Tuning a nanobody against a bacterial DUF433 protein

The target is a bacterial protein containing a DUF433 domain, and the binder is a nanobody, a single antibody domain with three binding loops, CDR1 to CDR3.

Target sequence: MSTERFQPTEHPHVDKILGASGIWQAVIKGTYVRVWALVGCHKRGMDEWEILRGFPTITAAQLCDALSYYNDHKDEIEAFIEKNERAYDGLLNEEQEVKT

Starting nanobody: EVQLVESGGGTVQPGGSLRLSCEVSGTGFVILRMGWDRQAPGKQRELVATITHTGKTKYADSVKGRFAISRDKDKNTVYLEMNNLKPEDTAVYYCDVKFLGGEDGELGRSWGQGTQVTVSS

The predicted pose of the binder on its target:
Amino acid sequence: MSTERFQPTEHPHVDKILGASGIWQAVIKGTYVRVWALVGCHKRGMDEWEILRGFPTITAAQLCDALSYYNDHKDEIEAFIEKNERAYDGLLNEEQEVKT
Amino acid sequence: EVQLVESGGGTVQPGGSLRLSCEVSGTGFVILRMGWDRQAPGKQRELVATITHTGKTKYADSVKGRFAISRDKDKNTVYLEMNNLKPEDTAVYYCDVKFLGGEDGELGRSWGQGTQVTVSS
């Protein structure tokens, strides 16, 4: 059986999921699209149109609710954004190869 | 699904110039960063230049002042203008794209097939 669990939030379009690692994440209800990813795009200056093109499984109402969730849970979402940006942005220069 | 089409490679004399381009197409993703890697025969792959969605650029030390990266936001196209080319710039150049996409918004990265740049000794 899956160890994933879902819990609703005070935001009608946002659920939390519990992954196998024991870390809860906010997602768009009915999807696995992570709120931090949508917020990250918005904070980078992408407008609603650009974001919805990139995430065709979500609606404008769902995106608005993710942004609203962020405003109620800034510390949570910013921690995920920072964690993911640090992990991915550092990879290009650290792939210097192999002299053993 | 992300698809990349590279162009602009070729053979040029030392001191010459080339302009590479890479058009990124497809649906269901958001591009976070575009760039170029290169790999010369017998050498490891290296990052050449990147440009973010906001226009922030980064360059390998070996190409600073000679290469310029730019993007066309309307067409999801990235360019590499290569000036004052040297024999040591000879390599296969790969378009390198970092994106968010798919049904779960996962981070992804994709490379093109590569375009050969040869600077004749």

The site spans helices and loops of the target, mixing nonpolar and aromatic residues such as W36, M46, F55 and Y88 with charged ones such as R34, R44, E50 and E94. Numbering runs sequentially along each chain, without an antibody scheme.

Nothing here is measured: all structures and binding outcomes are computed. Each mutant is built from and compared with the baseline, the best design so far.

1. Do F to T at position 29 and D to E at position 104 improve binding? Prediction: no, binding worsens. In the baseline, the binder's F29 and D104 make hydrogen bonds involving backbone atoms with target G54 and R34, respectively. The mutant cannot be placed reliably, so contacts do not reveal which substitution hurts.

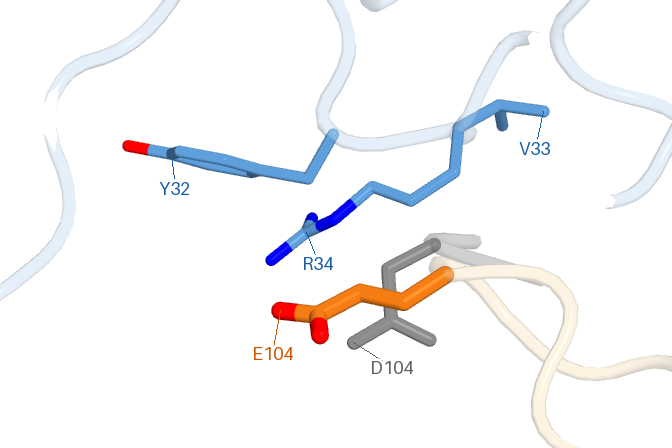
D to E at position 104 beside target Y32, V33 and R34, with the old side chain gray, the new one orange and target residues blue. Throughout, dashed lines are the polar contacts of just the one model drawn; a bond that most other predictions lack is treated as absent in the text.

2. Might G to Y at position 28, F to I at position 29 and R to A at position 109 make a poorer binder? Prediction: yes, poorer binding is expected. Binder G28 and R109 only graze the target, while F29 bonds to its backbone. No dependable arrangement emerges for the mutant. Replacing a flexible glycine and its neighbor may reshape CDR1.

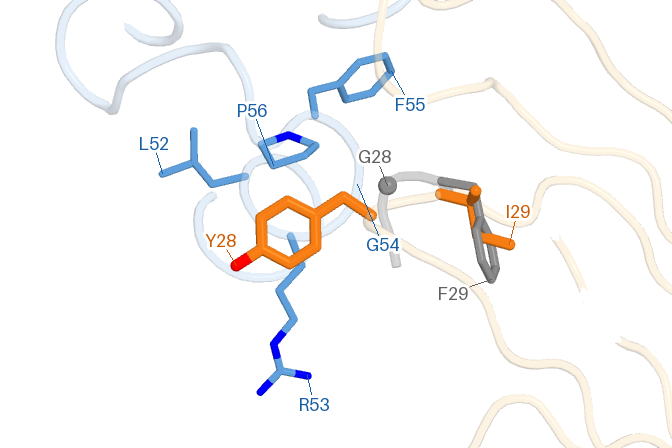
G to Y at position 28 and F to I at position 29, laid onto the earlier pose near target R53, G54 and P56.

3. Would T to G at position 54 with E to Y at position 103 mature affinity? Prediction: yes, affinity improves. The binder shifts, and where E103 only brushes target Y32 and V33, Y103 rests against P56 and T57. Binder position 54 gives up a faint contact with target R44. Aromatic rings often pack well on proline, a plausible explanation, though neither substitution is tested alone. Both carry forward.

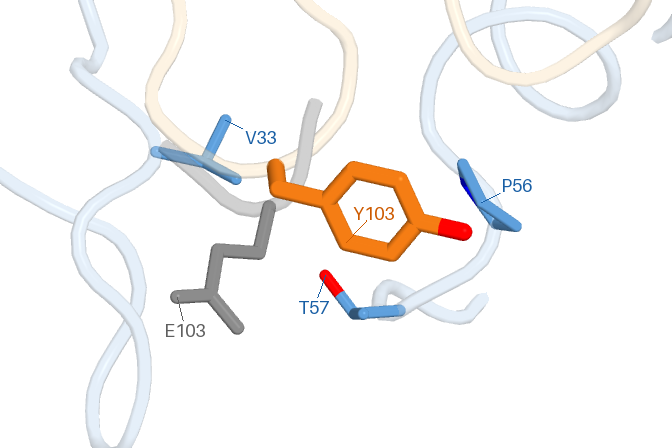
E to Y at position 103, with target V33, P56 and T57.

4. Would V to I at position 30, G to F at position 105 and E to D at position 106 raise or lower binding? Prediction: lower it, by a lot. Binder V30 nestles among target C41, M46, G54 and F55, G105 lies near target W36, and E106 forms a salt bridge with target R34. The mutant has no trustworthy pose. Added bulk could crowd the interface, and the shorter aspartate might miss the arginine.

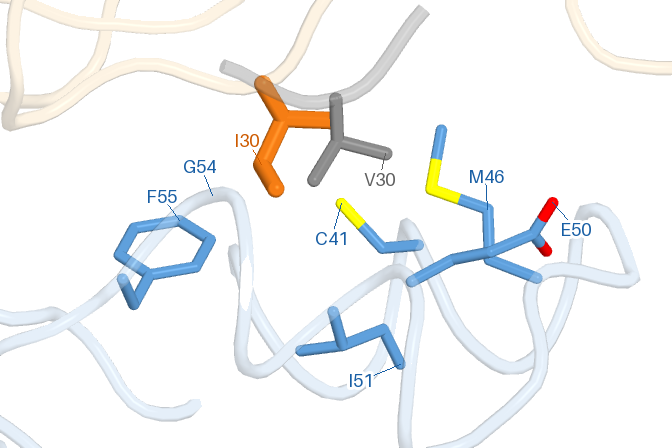
V to I at position 30, with target C41, M46, G54 and F55.

5. Do V to I at position 30, G to D at position 102 and G to I at position 108 weaken the binder? Prediction: yes, it is weaker. Both CDR3 glycines barely reach the target in the baseline, and the mutant's placement is uncertain. Isoleucine may overfill the space around binder V30, but lost glycine flexibility could also explain the result.

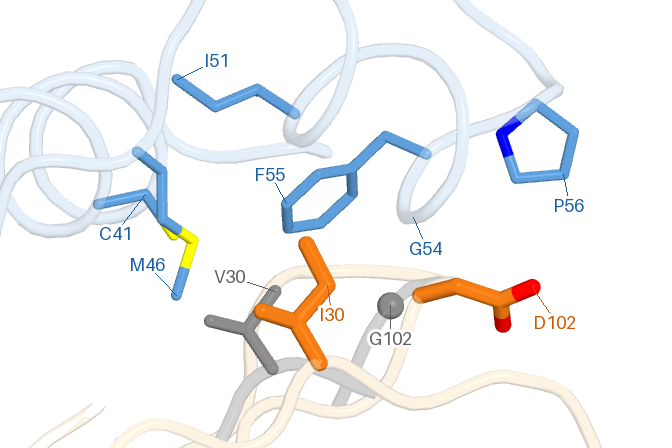
V to I at position 30 and G to D at position 102, with target C41, M46, F55 and P56.

6. Do R to V at position 33 and L to F at position 100 improve binding? Prediction: no, it gets worse. Binder R33 pairs with target D89, and L100 sits against target W36, A37 and F55. With no reliable mutant pose, the lost charge and the larger ring both remain suspects.

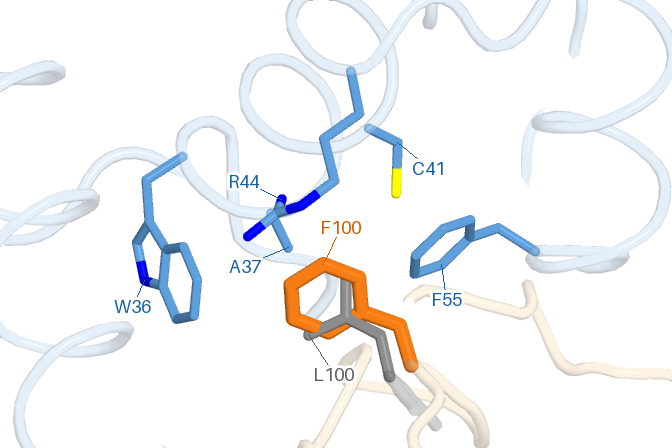
L to F at position 100, with target W36, A37 and F55.

7. Might K to T at position 98 give poorer binding? Prediction: no, it should bind better. Lysine in this CDR3 position lies against target Y88 and L92, and threonine keeps the Y88 contact. Binder R109 gains packing with target L91, while R33 loses its salt bridge and L100 its contact with target A37. A small, neutral side chain seems to suit this largely nonpolar patch. T98 joins the baseline.

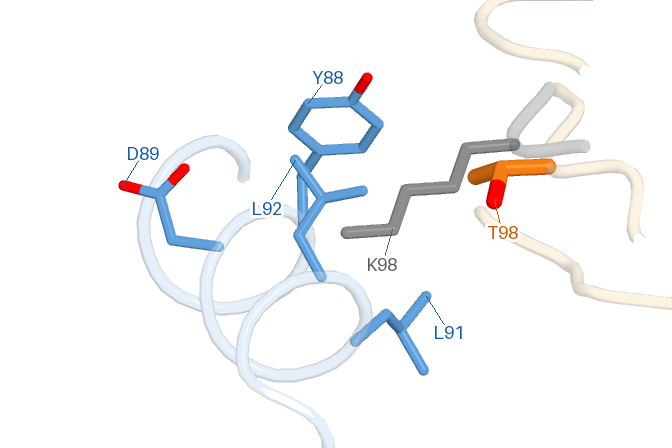
K to T at position 98, with target Y88, D89, L91 and L92.

8. Would D to N at position 104 count as affinity maturation? Prediction: no, it erodes affinity. The substitution removes a negative charge from CDR3, but both residues make the same backbone hydrogen bond to target R34. The contacts do not explain the loss.

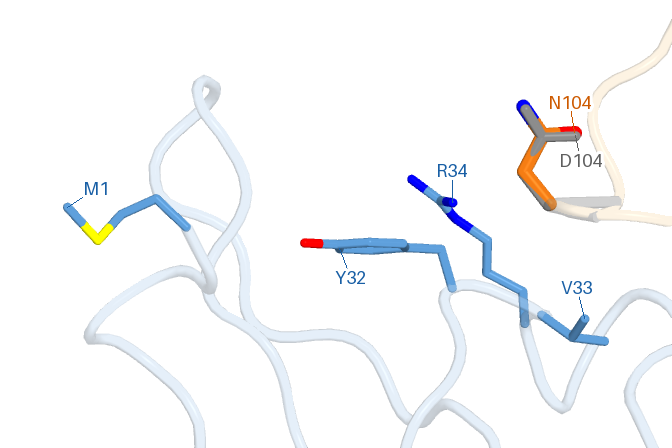
D to N at position 104, with target Y32, V33 and R34.

9. Would T to D at position 98, Y to M at position 103 and D to N at position 104 raise or lower binding? Prediction: lower it sharply. The binder moves. D98 scarcely reaches target Y88, M103 loses the packing with target P56 and T57, and N104 trades the bond to target R34 for contact with Y32. Binder R109 also lets go of target L91. A charge beside nonpolar residues and a missing ring may both contribute.

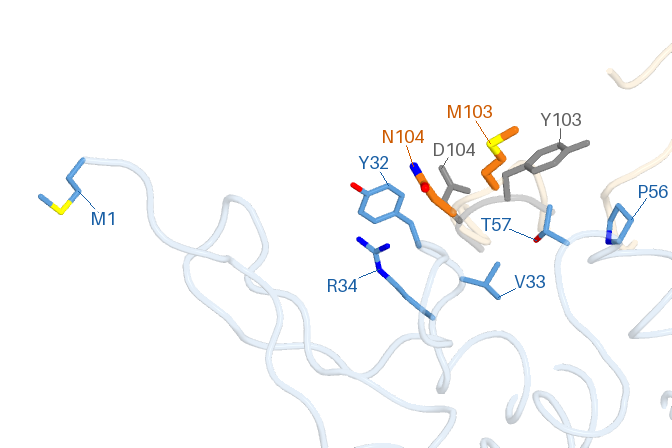
Y to M at position 103 and D to N at position 104, with target Y32, R34, P56 and T57.

10. Is the binder weaker with G to S at position 54 and G to N at position 101? Prediction: stronger, in fact. Position 54 has no lasting target contact before or after, position 101 still only skims target F55, and binder R109 loses its packing with target L91. These contacts leave the gain unexplained. Both substitutions are kept.

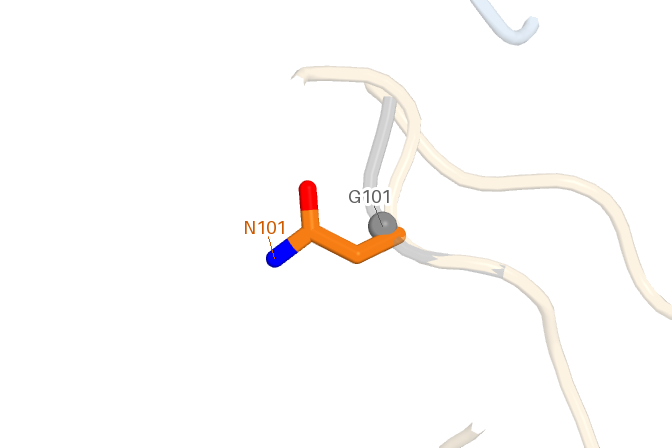
G to N at position 101, with no target residue close enough to draw.

11. Does L to Y at position 32 improve binding? Prediction: no, binding drops. This CDR1 leucine leans on target R44 and Y88. Tyrosine keeps R44 and adds hydrogen bonds to it and to target E85, but loses Y88 as the binder shifts. The new bonds apparently fail to repay the cost of fitting a larger residue.

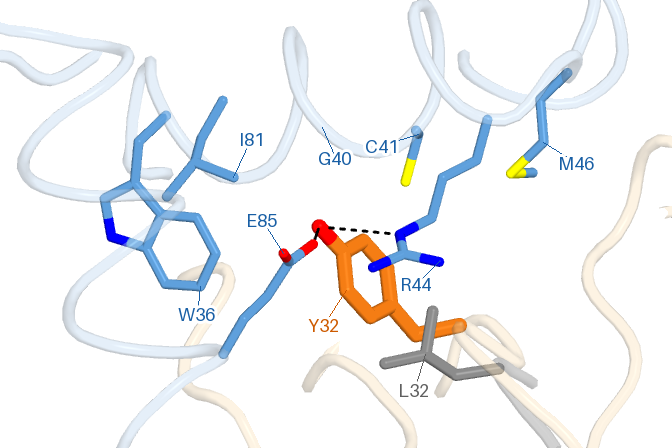
L to Y at position 32, with target W36, R44 and E85.

12. Might H to G at position 53, Y to I at position 59 and D to Y at position 104 give poorer binding? Prediction: yes, far poorer. Binder H53 in CDR2 touches target M46 and hydrogen bonds to E50, and glycine does neither. Position 59 has no steady contact either way, while Y104 keeps target Y32 and adds a backbone bond to R34. Contacts with target Y88 and L91 also vanish. Stripping the side chain from position 53 is a likely contributor.

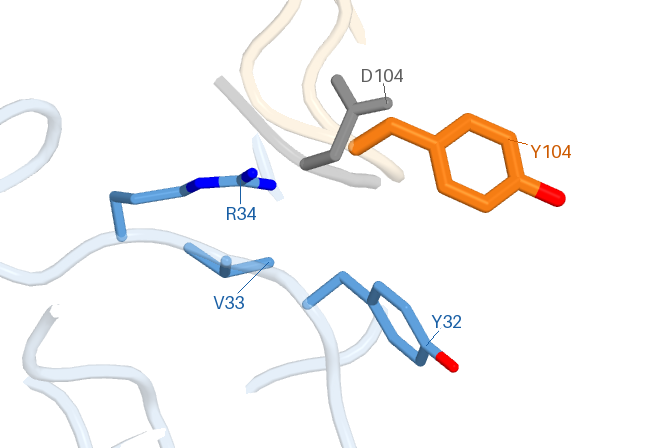
D to Y at position 104, with target Y32, V33 and R34.

13. Would H to Y at position 53, D to N at position 104 and G to L at position 108 mature affinity? Prediction: yes, greatly. Y53 keeps histidine's contacts and also reaches target R44. N104 stays against target Y32 and adds two backbone hydrogen bonds with R34, while L108 just grazes target Y88. Binder L100 gains packing with target W36 and A37, though R109 loses its bond to target L91. Since N104 alone is unfavorable in mutant 8, it either depends on its surroundings or is carried by its partners. All three enter the baseline.

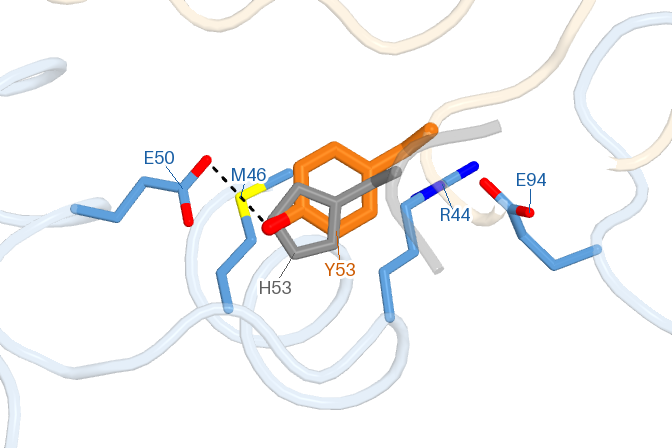
H to Y at position 53, with target R44, M46, E50 and E94.

14. Would S to D at position 54 raise or lower binding? Prediction: lower it steeply. In this baseline, S54 hydrogen bonds to target E94. Aspartate loses that bond and only brushes target R44. The binder shifts, pulling its L100 off target W36 and A37 and costing its N104 one bond to target R34. Earlier baselines tolerate threonine and glycine here without the E94 bond, so repulsion between the two acids may matter more than the bond itself.

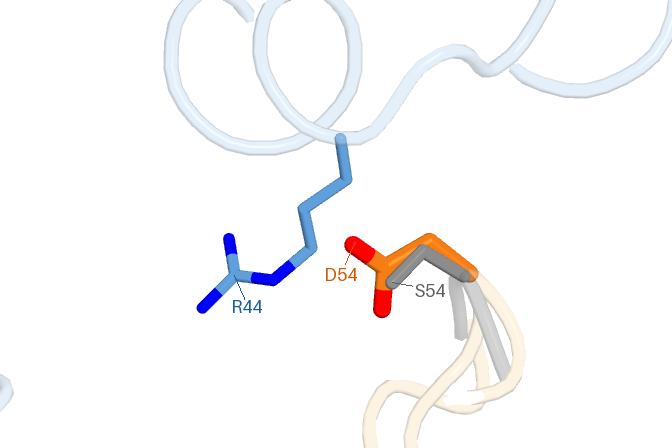
S to D at position 54 near target R44, with the old binder laid onto the new pose.

15. Do G to S at position 28, T to M at position 52 and R to Y at position 109 weaken the binder? Prediction: not weaker, just about equivalent. S28 settles against target P56. M52 still touches target E94 but trades a hydrogen bond to it for contact with L91, and Y109 keeps target Y88. Elsewhere, binder F29 loses its bond to target G54, and V30 its contact with target C41. Gains and losses seem to cancel, and the baseline stays.

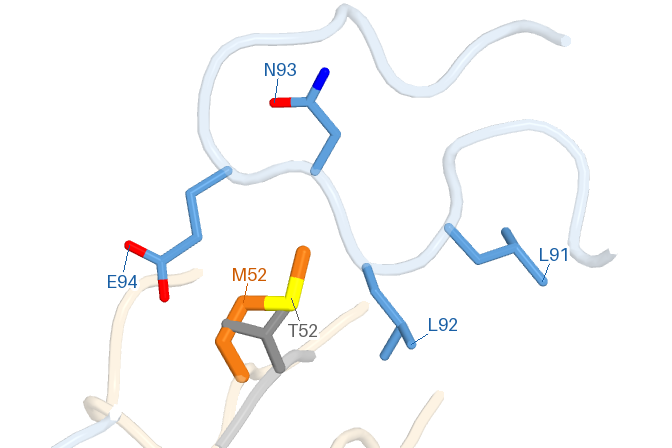
T to M at position 52, with target L91, L92, N93 and E94.

16. Do T to W at position 98 and N to M at position 104 improve binding? Prediction: no, binding declines. W98 keeps target Y88 and swaps L92 for L91. M104 keeps target Y32 but loses the backbone-to-backbone bond with R34. Binder T52 and Y53 gain contacts with target E95, yet tryptophan's bulk or the missing bond may outweigh them.

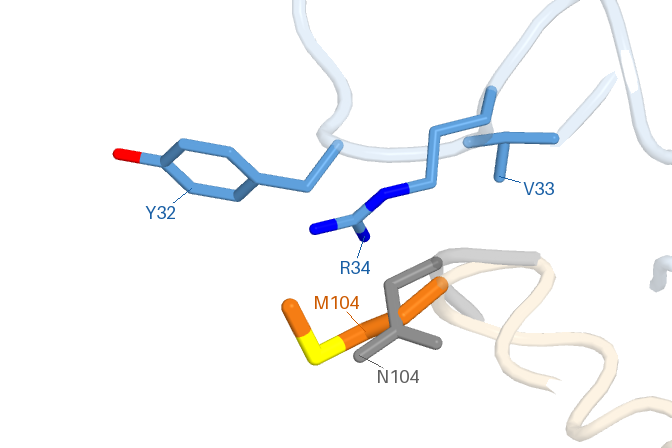
N to M at position 104, with target Y32, V33 and R34.

The best design overall is mutant 13, predicted to bind far better than the start, with a confidently modeled interface. It differs from the starting nanobody by carrying Y53, S54, T98, N101, Y103, N104 and L108.

Final nanobody: EVQLVESGGGTVQPGGSLRLSCEVSGTGFVILRMGWDRQAPGKQRELVATITYSGKTKYADSVKGRFAISRDKDKNTVYLEMNNLKPEDTAVYYCDVTFLNGYNGELLRSWGQGTQVTVSS

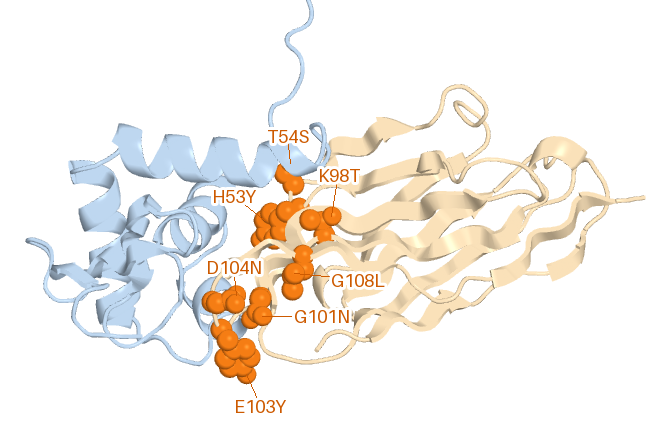
The whole final complex, with the target pale blue, the binder pale orange and side chains that differ from the start as orange spheres.

So what does this target want? The predictions favor moderately sized nonpolar side chains on its hydrophobic patches: binder V30 against target C41, M46 and F55, L100 against target W36, A37 and F55, and L32 and L107 near target L92. Beside target Y88, small, neutral T98 is preferred to lysine.

The favored design also has aromatic rings at binder position 53, facing target R44, M46 and E50, and at position 103, facing target P56 and T57, though neither is tested alone. Small hydroxyl side chains at positions 52 and 54 hydrogen bond to target E94, while backbone bonds tie binder F29 to target G54 and binder N104 to target R34.

The clearest things to avoid, by these predictions, are aspartate at position 54 and tyrosine at position 32. Combined substitutions also caution against enlarging positions 30 and 100, putting acid or bulk at 98, and removing the rings at 53 and 103. Extra contacts alone do not ensure better predicted binding, especially when they disturb existing ones.